# Shaping a minibinder against a DUF4375 protein

The target is a DUF4375 domain-containing protein from Actinoplanes: MADRDVLRDVWNRACEDEGTGVGDRHLSALLLVDGMVQNGGPNHAADSCEPGQIAAAAAAARYFGMGDLAALIEELPTAASDSGDENAEDRLSAAYHRLMPDGERLDAAFAARYDAAPEDFDPVES

The starting binder has 66 residues: DEKEEAEEFLEILERFMEEYPDNKHARKRAKEYYRQVKEARDNGEDVFFIILRVAYNIKIFYKYER

Co-folded model of the target and the binder:
């Protein structure tokens, strides 16, 4: 089980879009899109993020073992392009929060992946 | 150390809500995170990842919502 100071450093590095390991890159990509959905909803995320950022977040969700979330993230640009349908955003928002009720799922998936494959992340200076 | 960090973030959330009074997304999110951190602290629950998420949402706001 990884040291909490290490997990904090890796997480904070990912928030700054730093780090070069495959795990660092995936964490950064997923945190960005998740943050946008959490702050302003799925339409906000689709409007604020480029299509490449959405695609990267979906790949990251798969890397962390959350394929259902990845599929939902891939739907975000389509929902934004049909922007006149308030029911579509409500359905996406409800679906997203069902898969990520308070972010706890991402926390657990990150910790588990770091424990399983710490070499996927840049070393943390002691 | 975690207790001090939780108290720091409660103060940060209070200042954040006062700093951006007209941004209702930021205020709603900050109030919700304030409640979550305070409840977890008061119940003796682990606040580690809640604090990390709060810090990140504040950074996202400063990058994209200011």
């Amino acid at each position: 089980m990884a040291d909490r100071d290490v997990l904090r450093d890796v997480w904070n590095r990912a928030c700054e879009d730093e780090g070069t390991g495959v795990g660092d890159r995936h964490l950064s990509a997923l945190l960005l899109v998740d943050g946008m959905v959490q702050n302003g909803g799925p339409n906000h995320a689709a409007d604020s993020c480029e299509p490449g950022q959405i695609a990267a977040a979906a790949a990251a969700a798969r890397y962390f073992g959350m394929g259902d979330l990845a599929a939902l993230i891939e739907e975000l640009p389509t929902a934004a392009s049909d922007s006149g349908d308030e029911n579509a955003e409500d359905r996406l928002s409800a679906a997203y929060h069902r898969l990520m009720p308070d972010g706890e799922r991402l926390d657990a998936a990150f910790a588990a992946r770091y424990d399983a494959a710490p070499e996927d992340f840049d070393p943390v200076e002691s | 150390d975690e207790k001090e960090e939780a108290e720091e973030f409660l103060e940060i959330l209070e200042r954040f809500m006062e700093e951006y009074p007209d941004n209702k997304h930021a205020r709603k999110r900050a109030k919700e995170y304030y409640r979550q951190v305070k409840e977890a602290r008061d119940n003796g629950e682990d606040v580690f990842f809640i604090i990390l998420r709060v810090a990140y949402n504040i950074k996202i706001f400063y990058k994209y919502e200011r």

The site is mostly helical, and the binder's third helix lies across it. That helix begins near target R4, R8 and D107, passes W11 and C15, and ends near L32, M36 and H44. The binder's second helix reaches target Q38.

Every structure and binding outcome here is computed, not measured. Each step makes one or more replacements in the binder and is compared with the reference, the best design so far.

## Along the third helix

Does F48L make the association less stable? Yes, it is predicted to become less stable, so the starting design stays. Binder F48 rests against target R4, L7 and R8, whereas the leucine variant cannot be placed reliably on the target. The starting interface may need the ring's broad surface, but there are no new contacts to check that against.

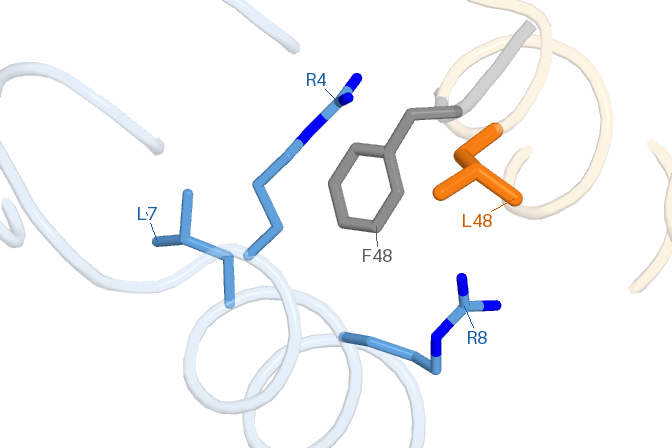
F48L laid onto the earlier pose beside target R4, L7 and R8, with the old side chain gray, the new one orange and target residues blue. Dashes in these pictures mark polar contacts in a single prediction; only those that persist from model to model count as bonds in the text.

Can you tell me if E65F compromises binding? It doesn't: predicted binding is far stronger, and this becomes the reference. The glutamate touched target H44 and hydrogen-bonded to it; the phenylalanine lies against target M36, N39 and G40. A methionine and the exposed backbone of a glycine probably offer a flat, nonpolar ring more than they offer a charge.

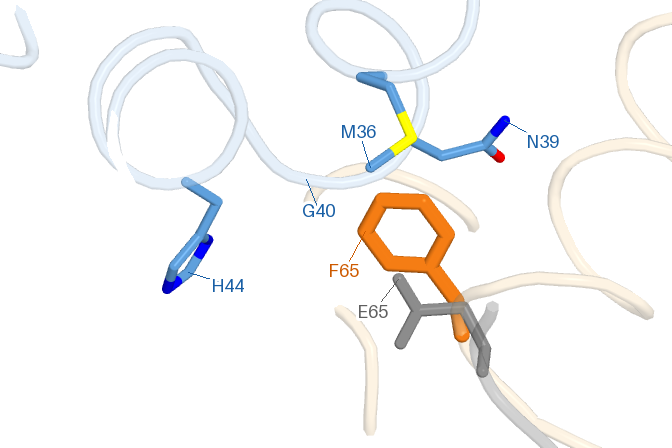
E65F among target M36, N39, G40 and H44.

Does N57F show enhanced affinity over the reference? Yes, predicted affinity is enhanced, and F57 is carried forward. The backbone hydrogen bond from this position to target N39 survives, and the ring adds contact with target Q38 and N39. Nearby, binder A26 gains a backbone hydrogen bond with N39 too. Even polar residues have surface to cover, and covering it may help seat the second helix.

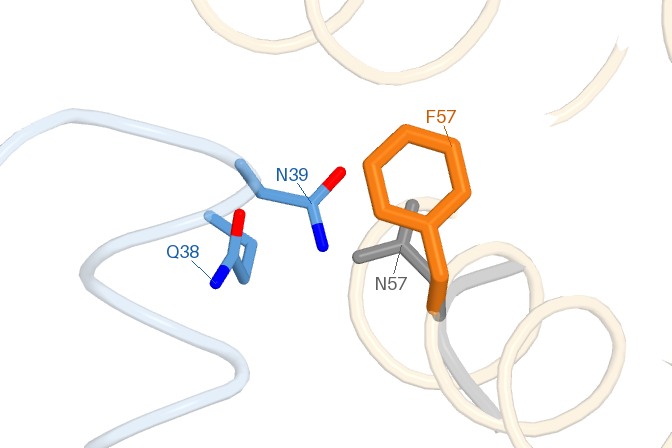
N57F beside target Q38 and N39.

Is binding gained or reduced with E32M + Y33R + Y64R? It is sharply reduced in the prediction, and none of these is kept. Binder Y64 touched target L32 and M36, while arginine reaches only M36. Positions 32 and 33, on the binder's second helix, have little contact before or after. A charge beside a nonpolar patch is a plausible cost, although the replacements cannot be judged separately.

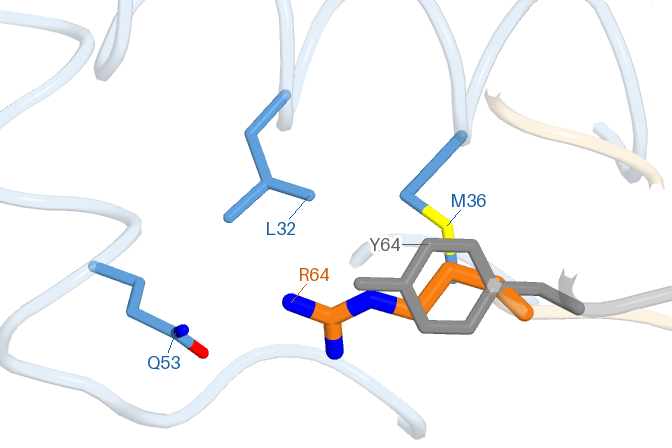
Y64R with target L32, M36 and Q53.

Does E5I + Y56A make the association less stable? No, the modelled association becomes more stable, and both join the reference. Position 5, on the binder's first helix, has no lasting contact in either design. Binder Y56 touched target C15 and L31 and hydrogen-bonded to the L31 backbone; alanine sits against target W11 instead. A small side chain may let the helix settle more comfortably, though E5I could also contribute.

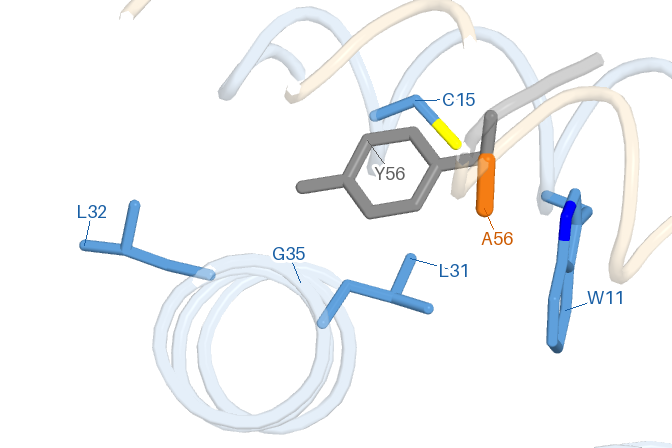
Y56A among target W11, C15, L31, L32 and G35.

## Around the target's acidic residues

Would you say R29K + F49N compromises binding? Yes, predicted binding is compromised, and the reference stands. Lysine keeps the hydrogen bond to target Q38 and adds a salt bridge to target D102, but no longer lies against Q38 as arginine did. Asparagine at binder position 49 retains target D107 and loses A111. Perhaps the lost surface contact outweighs the new charge pair.

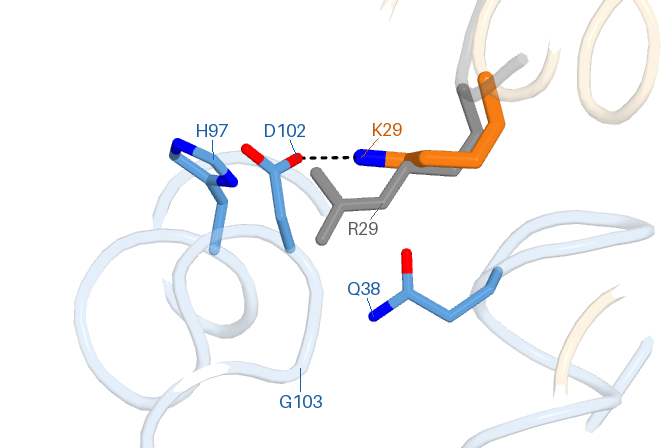
R29K near target Q38, H97, D102 and G103.

Does K59V show enhanced affinity over the reference? No, computed affinity is comparable, so K59 stays. Both side chains touch target C15 from the third helix, which suggests that a short nonpolar group can do what the lysine's carbon chain does here.

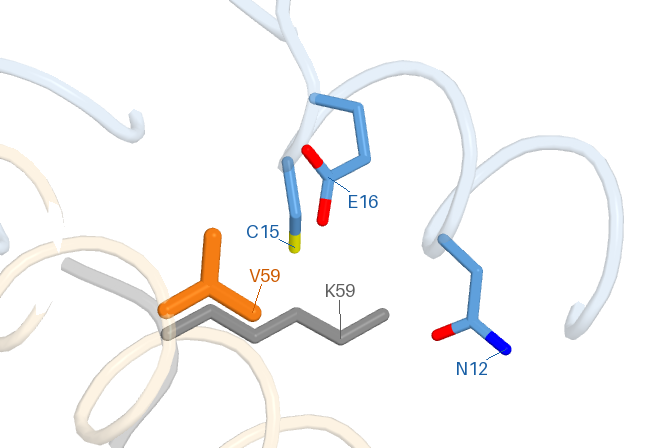
K59V beside target N12, C15 and E16.

Is binding gained or reduced with F48L + F49M + Y64H? Gained, by prediction, and all three are carried forward. Binder L48 keeps target R4 and R8 but loses L7, M49 keeps target D107 but loses A111, and H64 retains target L32 and M36.

Those contacts hardly explain a gain. It may arise on the second helix, where binder R29 now hydrogen-bonds to the backbone of target M100 and P101, and binder Q36 shifts its bond to the backbone of target D102. Notice that F48L, unfavorable alone in the starting design, is tolerated in this company.

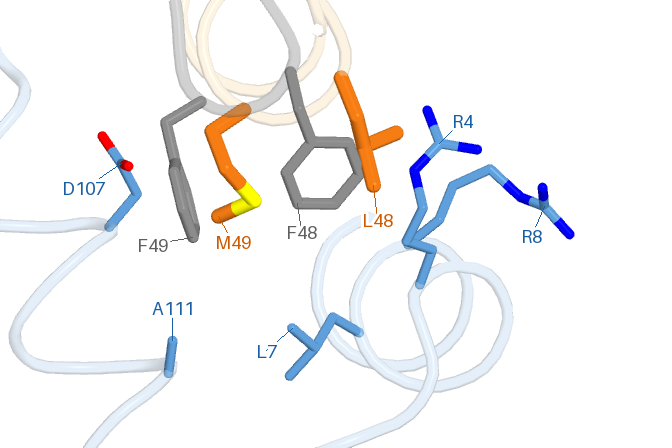
F48L + F49M with target R4, L7, R8, D107 and A111.

Does M49R + K59E + I60Q make the association less stable? Yes, it is predicted to be far less stable, and the variant is dropped. In the reference, binder M49 touches target D107, K59 forms a salt bridge with target E16, and I60 covers target L32, G35 and M36. The variant has no dependable bound arrangement, so we can only infer the trouble: an acid facing E16 and a polar amide on a nonpolar patch are both candidates.

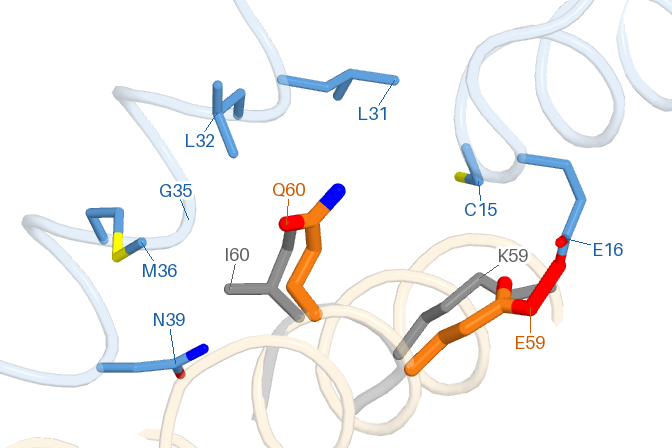
I60Q + K59E with target C15, E16, L31, L32, G35, M36 and N39.

## The surface around target M36 and N39

Can you tell me if R29E + F65Y compromises binding? Yes, predicted binding suffers badly, and neither is kept. Glutamate still touches target Q38 but loses the arginine's hydrogen bonds to it and to the backbone of target M100 and P101. Tyrosine keeps target N39, G40 and H44 while losing M36. A carboxylate cannot donate hydrogen bonds as arginine does, which may matter, but this pair alone cannot assign the blame.

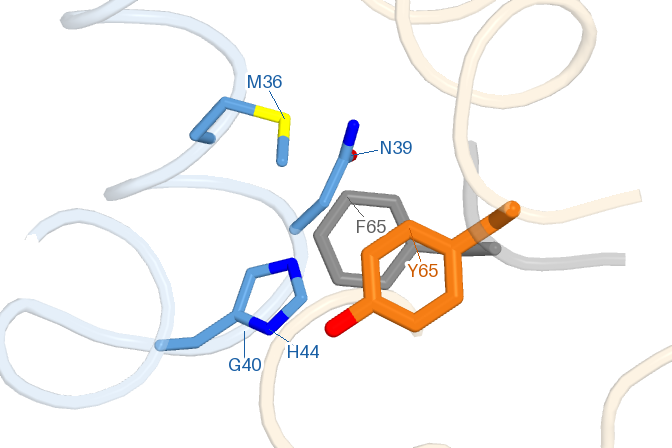
F65Y among target M36, N39, G40 and H44.

Does A26L + V37L + I60V show enhanced affinity over the reference? Yes, modelled affinity is enhanced, and this is the new reference. Binder L26 preserves the backbone hydrogen bond with target N39, though alanine's additional contact there disappears. Binder position 37 stays out of steady contact, and V60 keeps target G35 and M36 while giving up L32. The contacts do not explain the improvement.

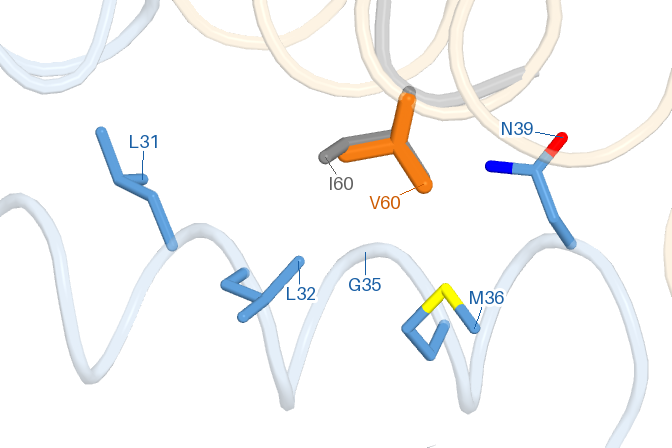
I60V near target L31, L32, G35, M36 and N39.

Is binding gained or reduced with A56L? Predicted binding is reduced, so alanine remains. Leucine trades target W11 for C15 and L31, the residues that tyrosine once touched. Further along the helix, binder K59 no longer rests against target E16, and binder H64 loses target L32. Bulk at position 56 seems to hinder the fit of its neighbors.

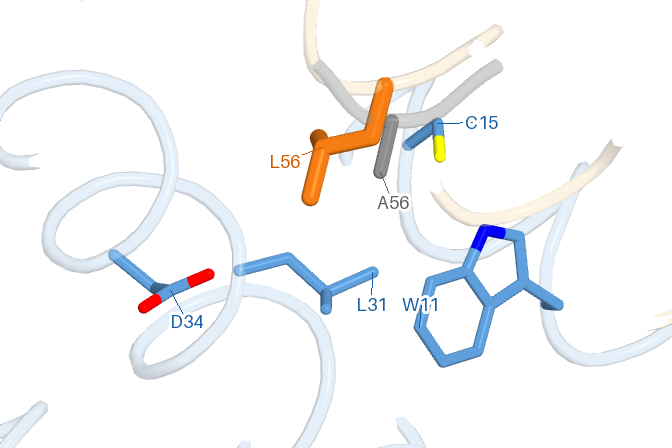
A56L with target W11, C15, L31 and D34.

Does F65Y alone make the association less stable? No, computed stability is about the same, and F65 stays. Tyrosine holds target N39 and H44 but leaves M36 and G40, while binder L26 and F61 gain contact with N39. Either ring apparently serves. That points to R29E as the likelier cause of the loss with R29E + F65Y, although the reference has since changed.

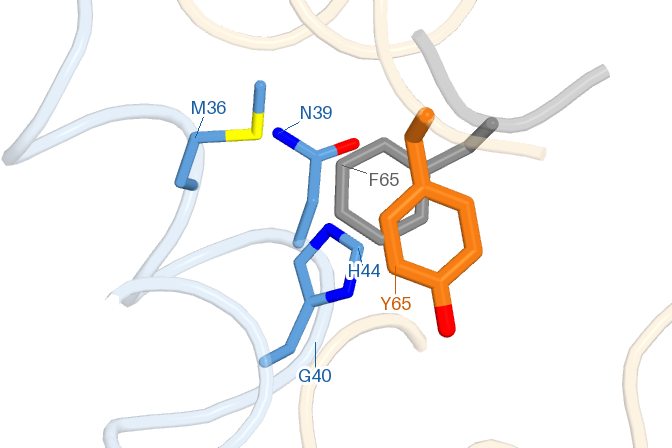
F65Y beside target M36, N39, G40 and H44.

## The second helix and its neighbors on the third

Would you say L26F + R53Q + F65Y compromises binding? Yes, severely in the prediction, and the reference holds. Binder R53 lay against target G103, E104 and D107, forming a salt bridge with D107; glutamine touches G103 and offers D107 a hydrogen bond instead. Binder F26 adds contact with target N39, Y65 loses target M36, and R29 and Q36 lose their bonds to the target backbone. Since F65Y alone changes little, suspicion falls on the lost charge, the bulk at 26, or the combination.

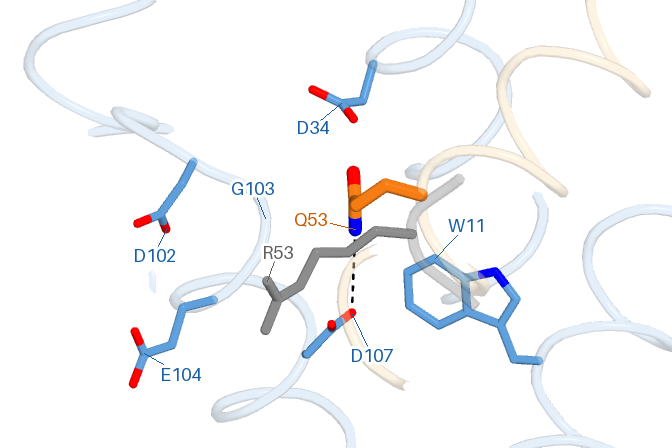
R53Q among target W11, D34, D102, G103, E104 and D107.

Does L26Y + K59S + F65R show enhanced affinity over the reference? No, predicted affinity is greatly diminished, and nothing is carried forward. Binder Y26 adds contact with target N39, but S59 exchanges the salt bridge with target E16 for a hydrogen bond to the C15 backbone. R65 finds no lasting partner where phenylalanine covered target M36, N39, G40 and H44. Uncovering that patch is probably part of the cost.

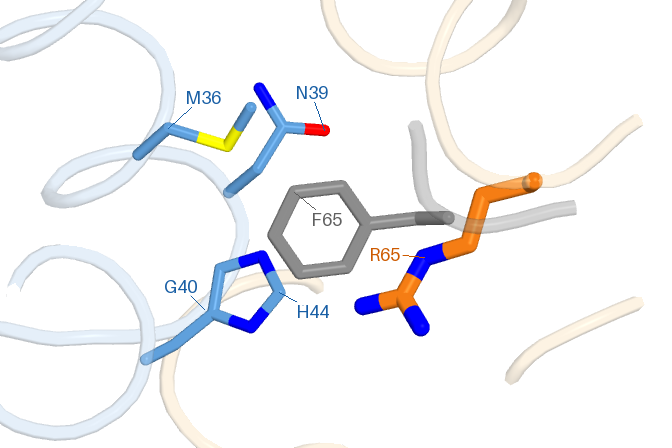
F65R with target M36, N39, G40 and H44.

Is binding gained or reduced with H25Y + H64Y? Neither: predicted binding is essentially unchanged, and both histidines stay. Binder Y25 keeps the contact with target G40 and G41 and the hydrogen bond to E89, and spreads onto target P42 and E89. Either ring at binder position 64 meets target L32 and M36. A wider footprint need not bring a benefit.

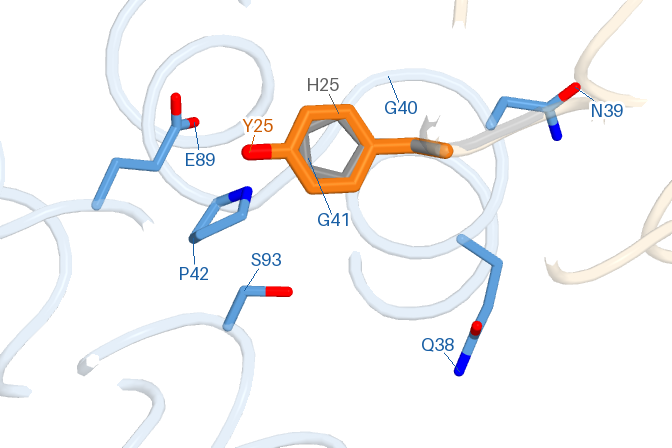
H25Y near target Q38, N39, G40, G41, P42, E89 and S93.

Does E32F + Y33A + F65K make the association less stable? Yes, the modelled association is much less stable, and the variant is set aside. Binder E32 and Y33 only grazed the target; F32 now rests on target D102, while A33 has no steady contact. K65 abandons the patch that phenylalanine covered, and binder R29 and Q36 lose their bonds to the target backbone. The parallel with F65R suggests that the missing ring matters, though neither replacement is tested alone.

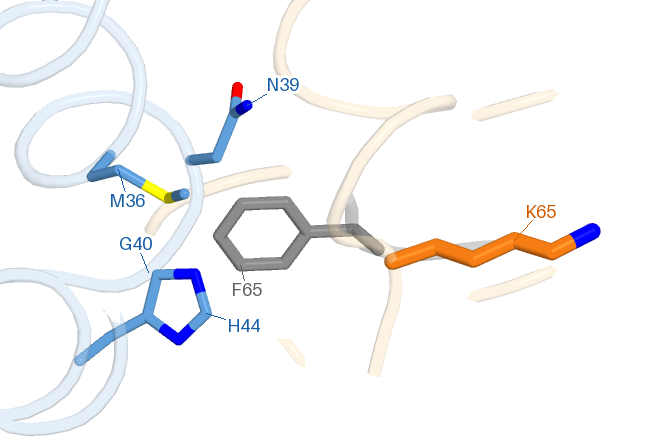
F65K with target M36, N39, G40 and H44.

## What this target wants from a binder

The best design carries E5I + A26L + V37L + F48L + F49M + Y56A + N57F + I60V + Y64H + E65F. It is predicted to bind far better than the start, with a confidently modelled interface.

Its sequence is: DEKEIAEEFLEILERFMEEYPDNKHLRKRAKEYYRQLKEARDNGEDVLMIILRVAAFIKVFYKHFR

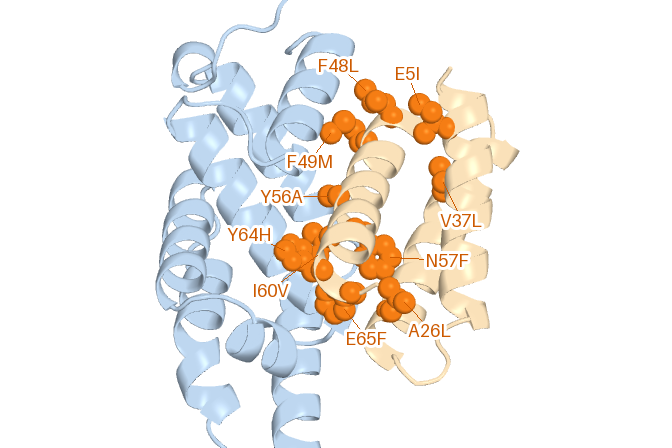
The whole final complex, with the target pale blue, the binder pale orange and side chains that differ from the start as orange spheres.

The predictions most clearly favor aromatic rings around target N39: phenylalanine at binder position 57, and phenylalanine or tyrosine at 65. They also favor a small residue at binder position 56, against target W11.

On the less direct evidence of combined replacements, they favor binder R29, donating hydrogen bonds to target Q38 and the M100–P101 backbone, and binder R53, pairing with target D107. Near target M36, a compact nonpolar residue suits binder position 60, and histidine or tyrosine suits 64. Binder positions 25 and 59 allow some variation, while leucine at 48 depends on its context.

The predictions argue against leucine at 56 and a charge at 65. More tentatively, they disfavor replacing either arginine, putting an acid opposite target E16, or bringing glutamine at 60 or arginine at 64 to the target's nonpolar L32–M36 patch.